Biochemist: The site on this Sel1 repeat family protein from Jiella is mostly helical, with aspartates and arginines set among greasy side chains. How does a nanobody cover the hydrophobic parts while accommodating both kinds of charge?

The target sequence is: MDIQGFLASVENGGAYVEADLLVDLGMRAALGRDGGVDLVSAHMYFNLADRKGAAGAAVYRQDVAQQMTRAEIVQALKAARHWLSLH

The starting nanobody is: QVQLQESGGGLVQPGGSLRLSCAASGTNLSLNPMGWYRQAPGKERELVASIPPRNRTMYAESVEGRFTISRDNVKNTLYLQMNSLKPEDTAMYYCRDYKRGSWGQGTQVTVSS

The two are predicted to dock like this:
């Protein structure tokens, strides 16, 4: 199930469930659980989680950003804006 | 102010075990997302394990099955149980409080024969 389908299936659970899922996705990306560390995706997911009120998401985002180039951070910010335009 | 103090590091042989502790003051760990990071000489600090407020721990692939993050809400202390230690686990280990963005001072773990 992709993130869009999962989020739709729990919409009555509110933003709380969605924010927790986004933290999980960010952590999987940052920990390399899906075939290697992906800091661009981690940053995007933590940014989205922060916007949805997940505790600690801003700090998760800041921590991964410290390991990223400016270009990677710009890429992650664009990805987050694109995601929000679709949802 | 939030203060985090790591302890429990030391020198251990390959295959050995250590339990790291992170005692917290100025914050309630039971409500905070927390993590353990490590930094080997000449390398970037890397996330090793995370524990959110709810019970959904996650680990780096390199430590999965060997390390366990946990917390004791009565003692306000975060733990990292490290089993089957390998030389590549040698690093300074840091506790991280994601609510306030605090770091501890670190505790050295050295795995060598």
């Amino acid at each position: 199930m992709d993130i869009q389908g999962f989020l739709a299936s729990v919409e009555n659970g509110g933003a709380y469930v969605e924010a927790d899922l986004l933290v999980d996705l960010g952590m999987r990306a940052a920990l390399g659980r899906d075939g290697g560390v992906d800091l661009v995706s981690a940053h995007m997911y933590f940014n989205l989680a922060d916007r949805k009120g997940a505790a600690g998401a801003a700090v998760y985002r800041q921590d991964v950003a410290q390991q990223m180039t400016r270009a990677e951070i710009v890429q992650a910010l664009k990805a987050a804006r694109h995601w929000l335009s679709l949802h | 102010q939030v203060q985090l103090q790591e302890s429990g590091g030391g020198l251990v042989q390959p295959g050995g075990s250590l339990r790291l502790s992170c005692a917290a003051s100025g914050t309630n760990l039971s409500l905070n997302p927390m993590g353990w990071y490590r930094q080997a000489p000449g390398k970037e600090r890397e996330l090793v394990a995370s524990i959110p407020p709810r019970n959904r721990t996650m680990y780096a692939e390199s430590v999965e099955g060997r390390f366990t993050i946990s917390r004791d809400n009565v003692k306000n202390t975060l733990y990292l149980q490290m089993n089957s230690l390998k030389p590549e686990d040698t690093a300074m280990y840091y506790c991280r409080d994601y609510k306030r963005g605090s770091w501890g001072q670190g505790t050295q773990v050295t795995v060598s024969s």

Structural biologist: All structures and binding effects here are computed, not measured. Numbering runs sequentially along each chain, with no antibody scheme. Each design is compared with the parent sequence, meaning the best so far.

Biochemist: In CDR2, binder Met58 lies against the target's Asp24, Met27 and Arg28. Describe the change in predicted affinity from M58L.

Structural biologist: Predicted affinity falls. The complex has no reliable pose, so any reason is tentative, but branched leucine may fit less well than flexible methionine.

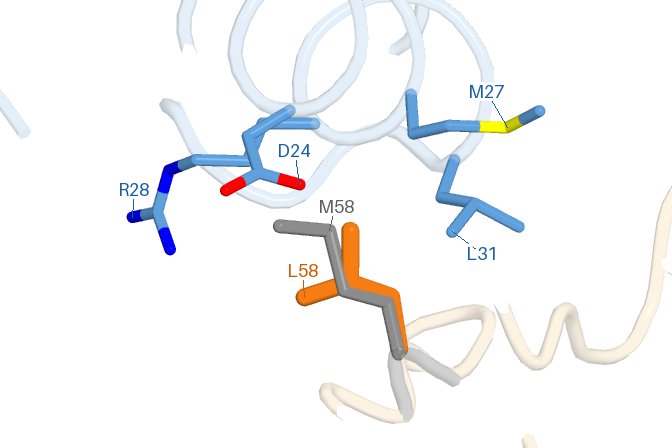
M58L near target Asp24, Met27, Arg28 and Leu31, with the old side chain gray, the new one orange and target residues blue. In every panel, a dashed line is a polar contact in that particular model; the discussion ignores those that don't recur across predictions.

Biochemist: Arg56, also in CDR2, only grazes target Asp24. Does R56N strengthen the modelled hold?

Structural biologist: No, predicted binding stays roughly where it was. Asparagine makes no lasting contact, which suggests the arginine contributes little here.

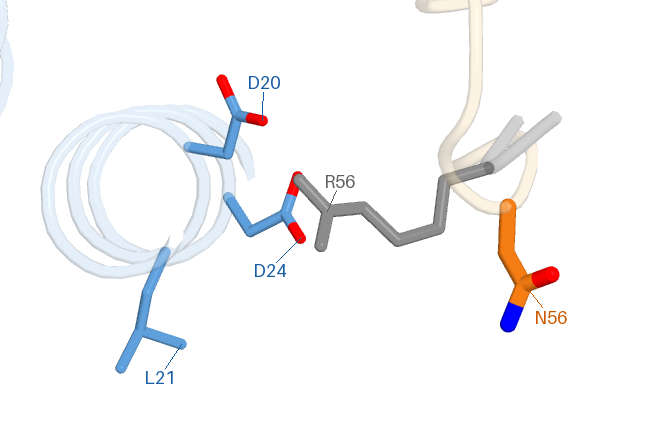
R56N near target Asp20, Leu21 and Asp24.

Biochemist: Is R56F, at that same marginal contact, predicted to strengthen or weaken binding?

Structural biologist: To weaken it, and the pose becomes uncertain. A bulky hydrophobic ring may suit this acidic neighborhood less than a polar group does.

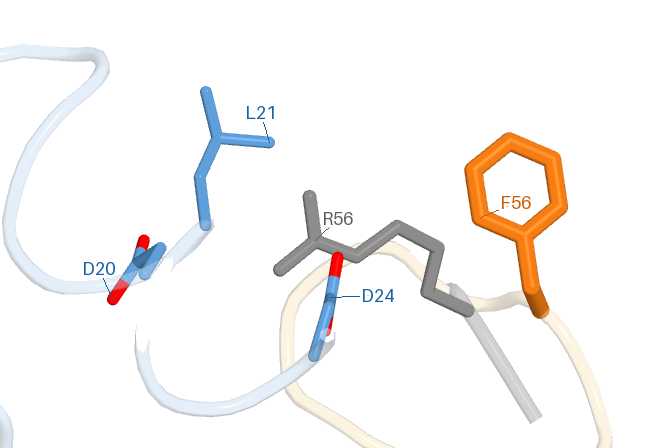
R56F near target Asp20, Leu21 and Asp24.

Biochemist: The backbone of CDR2 Tyr59 hydrogen-bonds to target Arg33. What does Y59K do to predicted affinity?

Structural biologist: It falls, with no dependable pose. A positive charge near that arginine could be unfavorable.

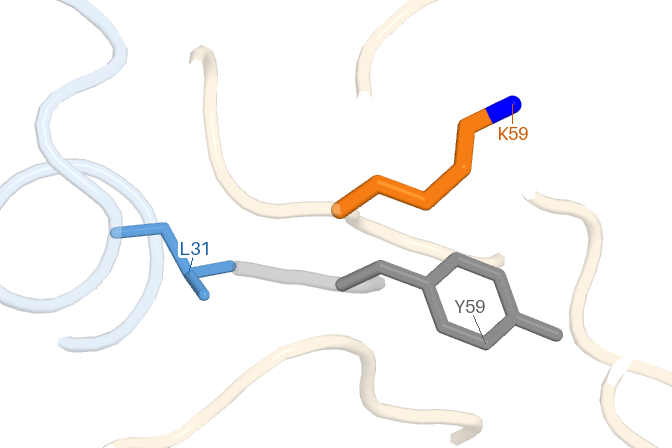
Y59K near target Leu31.

Biochemist: Does Y59V, at the same backbone bond, tighten the predicted grip?

Structural biologist: Yes, it strengthens predicted binding, and Y59V enters the parent sequence. The bond to target Arg33 persists, so contacts don't explain the gain. Valine favors extended backbones and may steady this stretch.

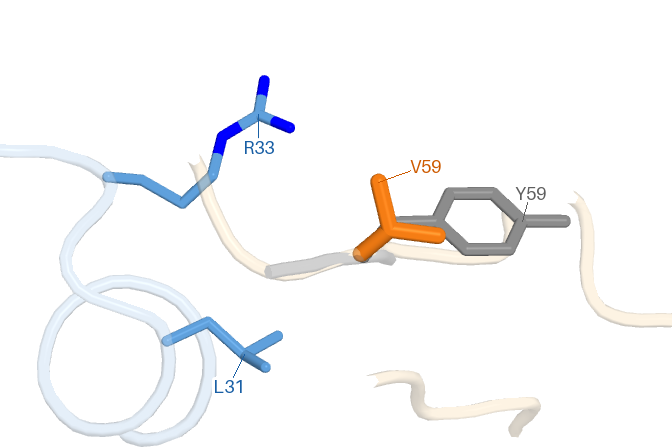
Y59V near target Leu31 and Arg33.

Biochemist: In CDR3, Tyr98 rests on the target's Val59 and Tyr60. Is Y98W expected to strengthen or weaken binding?

Structural biologist: Neither; predicted binding stays about the same, and the parent keeps tyrosine. Tryptophan retains both contacts, reaches target Met27 and hydrogen-bonds to target Asp63, yet these additions bring no clear gain.

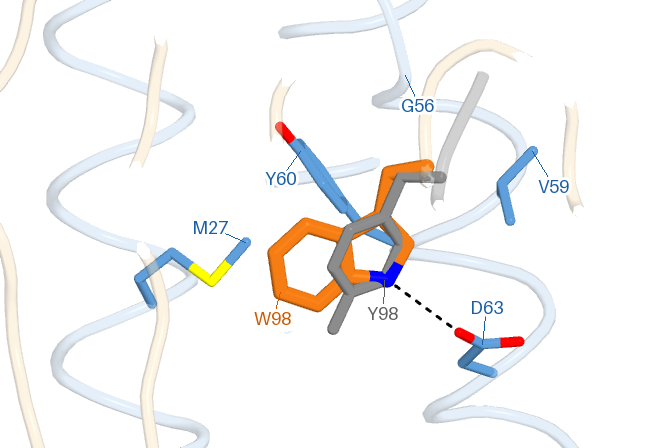
Y98W near target Met27, Val59, Tyr60 and Asp63.

Biochemist: And the change in predicted affinity when Y98T removes that ring from target Val59 and Tyr60?

Structural biologist: Predicted affinity falls. Threonine touches and hydrogen-bonds to target Tyr60 but misses target Val59. Binder Leu47 gains target Met27 and binder Ser50 bonds to Tyr60, while binder Pro33 loses Tyr60 and binder Arg45 loses its backbone bond to target Gln67. The smaller residue seems to let the interface shift.

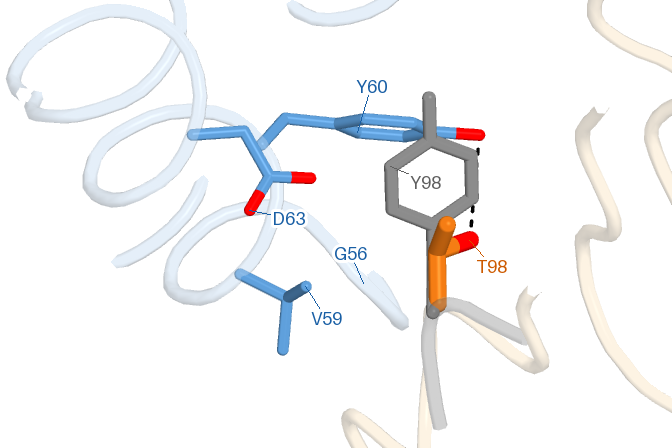
Y98T near target Val59, Tyr60 and Asp63.

Biochemist: CDR2 Asn55 just brushes target Asp20. Does N55R strengthen the computed interaction?

Structural biologist: No, predicted binding stays roughly level. Arginine lies against target Asp20 and Asp24 and forms salt bridges to both, and binder Arg56 no longer sits near the like charge of target Arg28. Perhaps stripping water from these charges costs what pairing them earns.

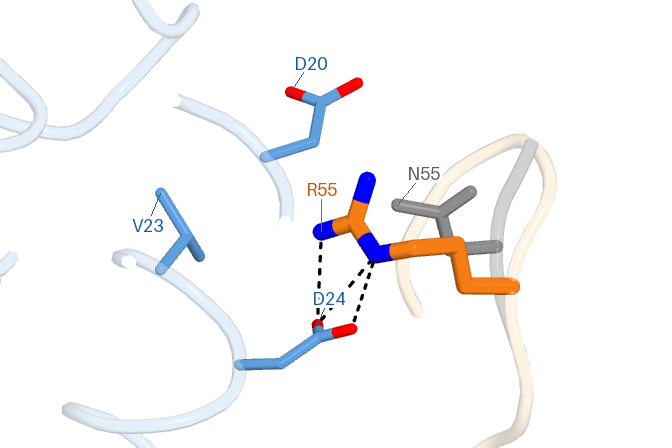
N55R near target Asp20, Val23 and Asp24.

Biochemist: Returning to Tyr98, on target Val59 and Tyr60, is Y98S predicted to strengthen or weaken binding?

Structural biologist: To weaken it. Serine touches only Tyr60. Binder Leu47 picks up target Met27, and binder Asn55 contacts and hydrogen-bonds to target Asp24, but these apparently cannot replace the ring's hydrophobic coverage.

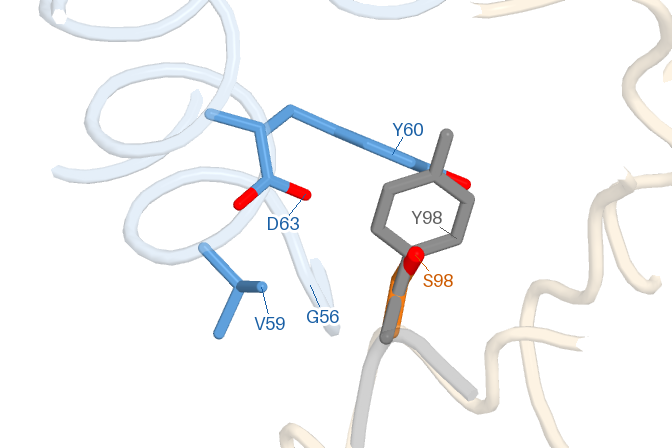
Y98S near target Val59, Tyr60 and Asp63.

Biochemist: Describe the predicted effect of N55L, where asparagine hardly reaches target Asp20.

Structural biologist: Predicted affinity drops. Leucine settles against target Asp24, probably shielding a carboxylate without offering it a partner. The design loses even though binder Arg56 again moves clear of target Arg28.

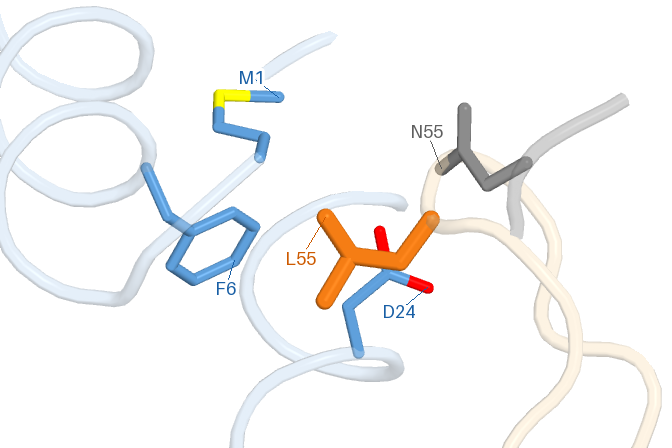
N55L with target Met1, Phe6 and Asp24, the old binder overlaid on the new pose.

Biochemist: In the current parent, Met58 touches target Leu31 as well as Asp24, Met27 and Arg28. Does M58V strengthen the modelled hold?

Structural biologist: No, predicted binding gets far weaker, and no trustworthy pose emerges. Valine is probably too short to span that patch.

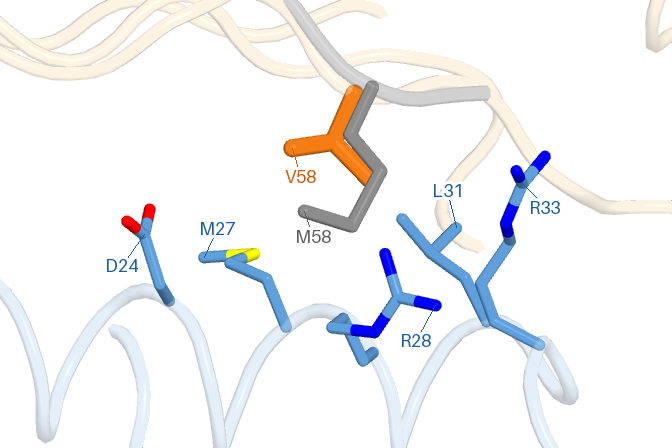
M58V near target Asp24, Met27, Arg28 and Leu31.

Biochemist: CDR2 Ser50 sits against target Met27. Is S50L expected to strengthen or weaken binding?

Structural biologist: To weaken it greatly, leaving the pose unresolved. Leucine suits methionine chemically, so the likelier trouble is lack of room.

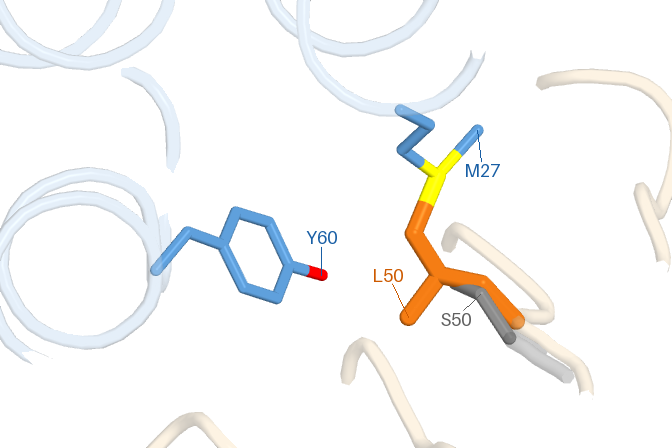
S50L near target Met27 and Tyr60.

Biochemist: What happens to predicted affinity with M58E, where methionine spans target Asp24, Met27, Arg28 and Leu31?

Structural biologist: It falls steeply, without a credible pose. Glutamate could in principle pair with Arg28, but would probably bury a charge beside hydrophobic residues and Asp24. Methionine may be preferred for being long, unbranched and nonpolar together.

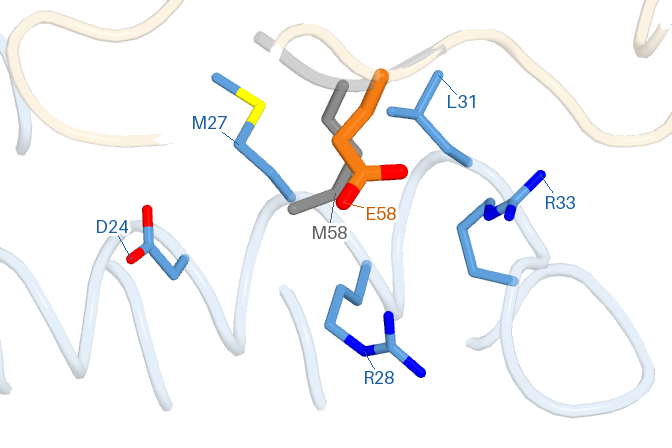
M58E near target Asp24, Met27, Arg28 and Leu31.

Biochemist: Does Y98Q, replacing the ring on target Val59 and Tyr60, improve predicted binding?

Structural biologist: No, it gets weaker, and the binder's placement is unclear. Glutamine has more reach than serine or threonine but likewise lacks a broad aromatic face, which may be what matters.

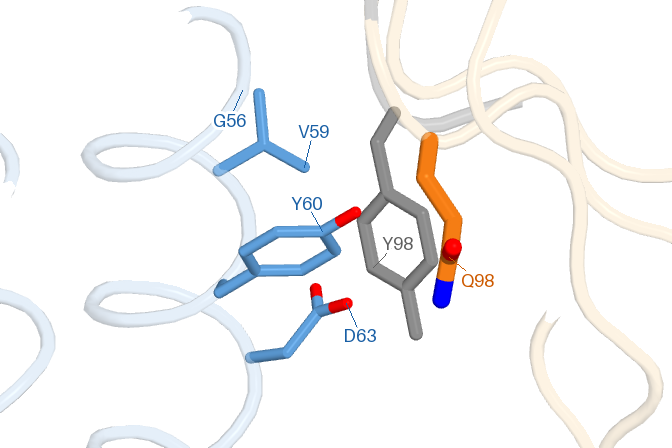
Y98Q near target Val59, Tyr60 and Asp63.

Biochemist: The binder's own Val59 bonds to target Arg33 through its backbone. Is V59G predicted to strengthen or weaken binding?

Structural biologist: To weaken it sharply, with no settled pose. Glycine has the same backbone groups but much more freedom, which fits the idea that this side chain holds the backbone in shape.

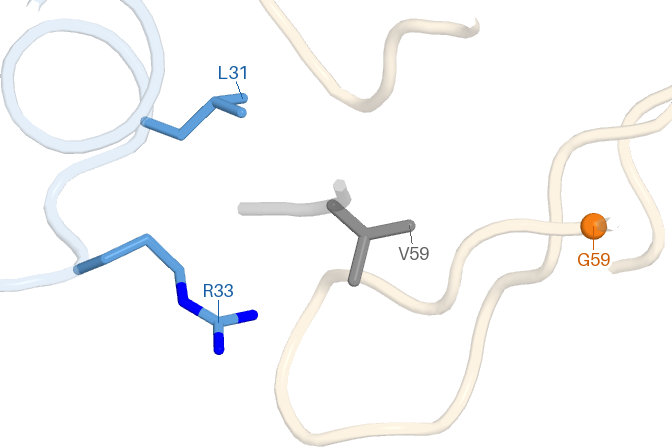
V59G near target Leu31 and Arg33, the variant overlaid on the earlier design's pose.

Biochemist: CDR2 Arg54 forms a salt bridge with target Asp20. Describe the change in predicted affinity from R54L.

Structural biologist: Predicted affinity falls. Leucine lies against target Asp20, Leu21 and Asp24. Binder Pro52 gains target Asp24, binder Pro53 gains target Asp20 and Val23, and binder Arg56 leaves target Arg28, but binder Tyr98 loses target Val59. The added packing seems a poor exchange for the charge pair.

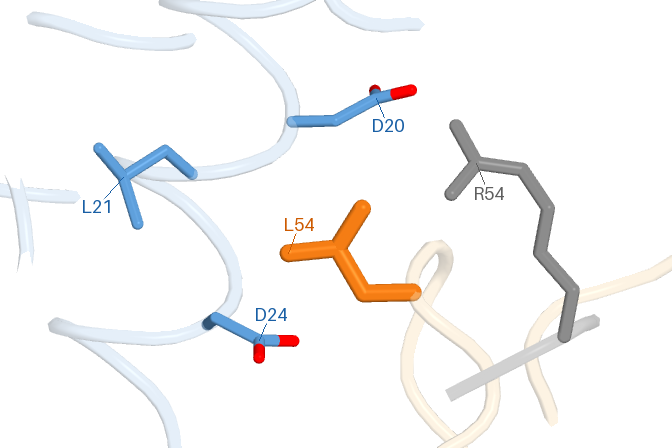
R54L with target Asp20, Leu21 and Asp24, the old binder overlaid on the new pose.

Biochemist: Does R54Y, in place of that same bridge to Asp20, strengthen the modelled hold?

Structural biologist: No, predicted binding gets weaker. Tyrosine finds no stable partner on the target. Both replacements remove the positive charge, so the salt bridge probably matters.

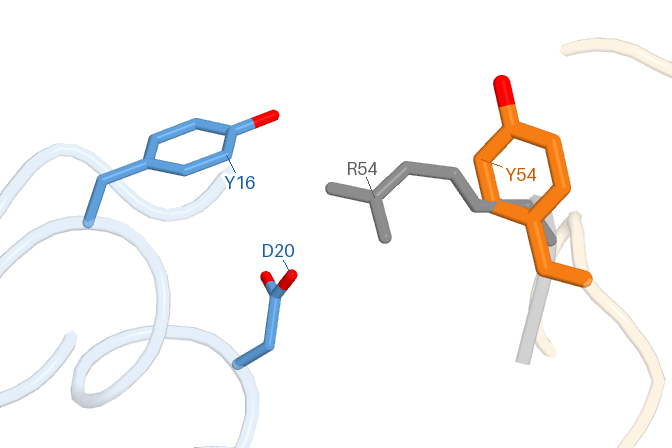
R54Y near target Tyr16 and Asp20.

Biochemist: CDR2 Pro52 has no persistent target contact. Is P52S predicted to strengthen or weaken binding?

Structural biologist: To strengthen it, so P52S joins Y59V in the parent sequence. Serine makes no persistent contact either. Binder Arg56 moves away from target Arg28, but that also happens in designs that don't improve, so it cannot be the whole explanation. Removing proline may let the loop settle more comfortably.

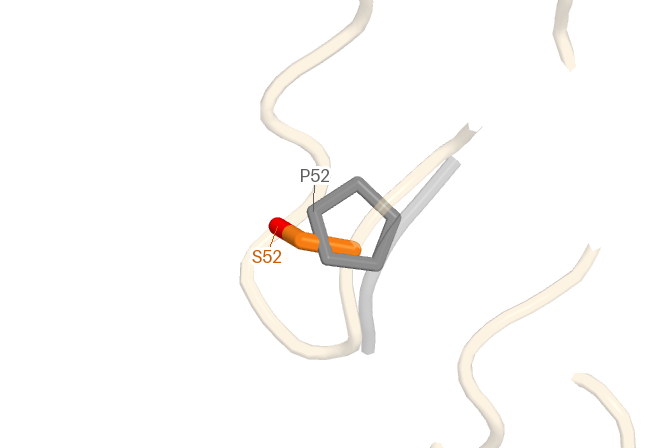
P52S, with no target residue close enough to be drawn.

Biochemist: In this parent, Tyr98 still rests on target Val59 and Tyr60. What does Y98W do to predicted affinity now?

Structural biologist: Predicted affinity rises, and the mutation is kept. Tryptophan again covers target Met27, Val59 and Tyr60 and hydrogen-bonds to target Asp63. Those are the same contacts as before, so they don't explain the different result. The backgrounds differ only by P52S, which may let the larger ring pay off.

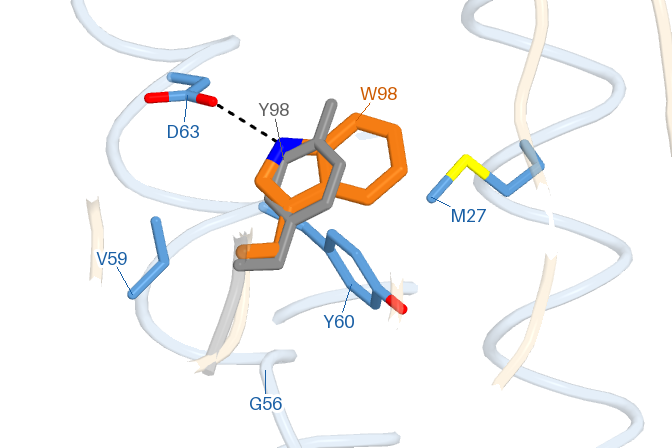
Y98W near target Met27, Val59, Tyr60 and Asp63.

Biochemist: Which design is best overall?

Structural biologist: P52S+Y59V+Y98W. It is predicted to bind far better than the starting nanobody, with moderate confidence in the modelled interface.

Its sequence is: QVQLQESGGGLVQPGGSLRLSCAASGTNLSLNPMGWYRQAPGKERELVASISPRNRTMVAESVEGRFTISRDNVKNTLYLQMNSLKPEDTAMYYCRDWKRGSWGQGTQVTVSS

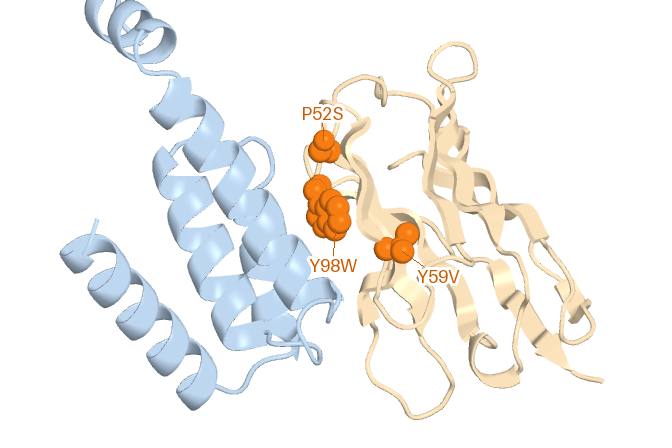
The whole final complex, with the target pale blue, the binder pale orange and side chains that differ from the start as orange spheres.

Biochemist: So what does this target want from a binder?

Structural biologist: The predictions favor a well-fitted hydrophobic center. Binder Met58 spans target Asp24, Met27, Arg28 and Leu31, while small Ser50 fits against Met27. Position 98 needs a large aromatic over target Val59 and Tyr60, with tryptophan preferred once position 52 is serine. Binder Leu47 on target Leu31 and binder Pro33 on target Tyr60 extend the packing.

Around that center they favor complementary polar groups, notably binder Arg54 on target Asp20. Binder Arg56 pairs with target Asp24 in the final model, though asparagine does about as well in the starting background. Other links, none probed by mutation, run from binder Tyr37 and Arg96 to target Asp63, from Glu64 to target Arg33, and from the backbones of Arg45 and Glu61 to target Gln67 and Leu31, respectively. Valine at binder 59 and serine at 52 seem to help through backbone shape.

The predictions argue against branched or acidic replacements at binder 58, bulk at 50, small or polar nonaromatic residues at 98, glycine or lysine at 59, and hydrophobic side chains at 54 through 56, where the binder faces the target's aspartates.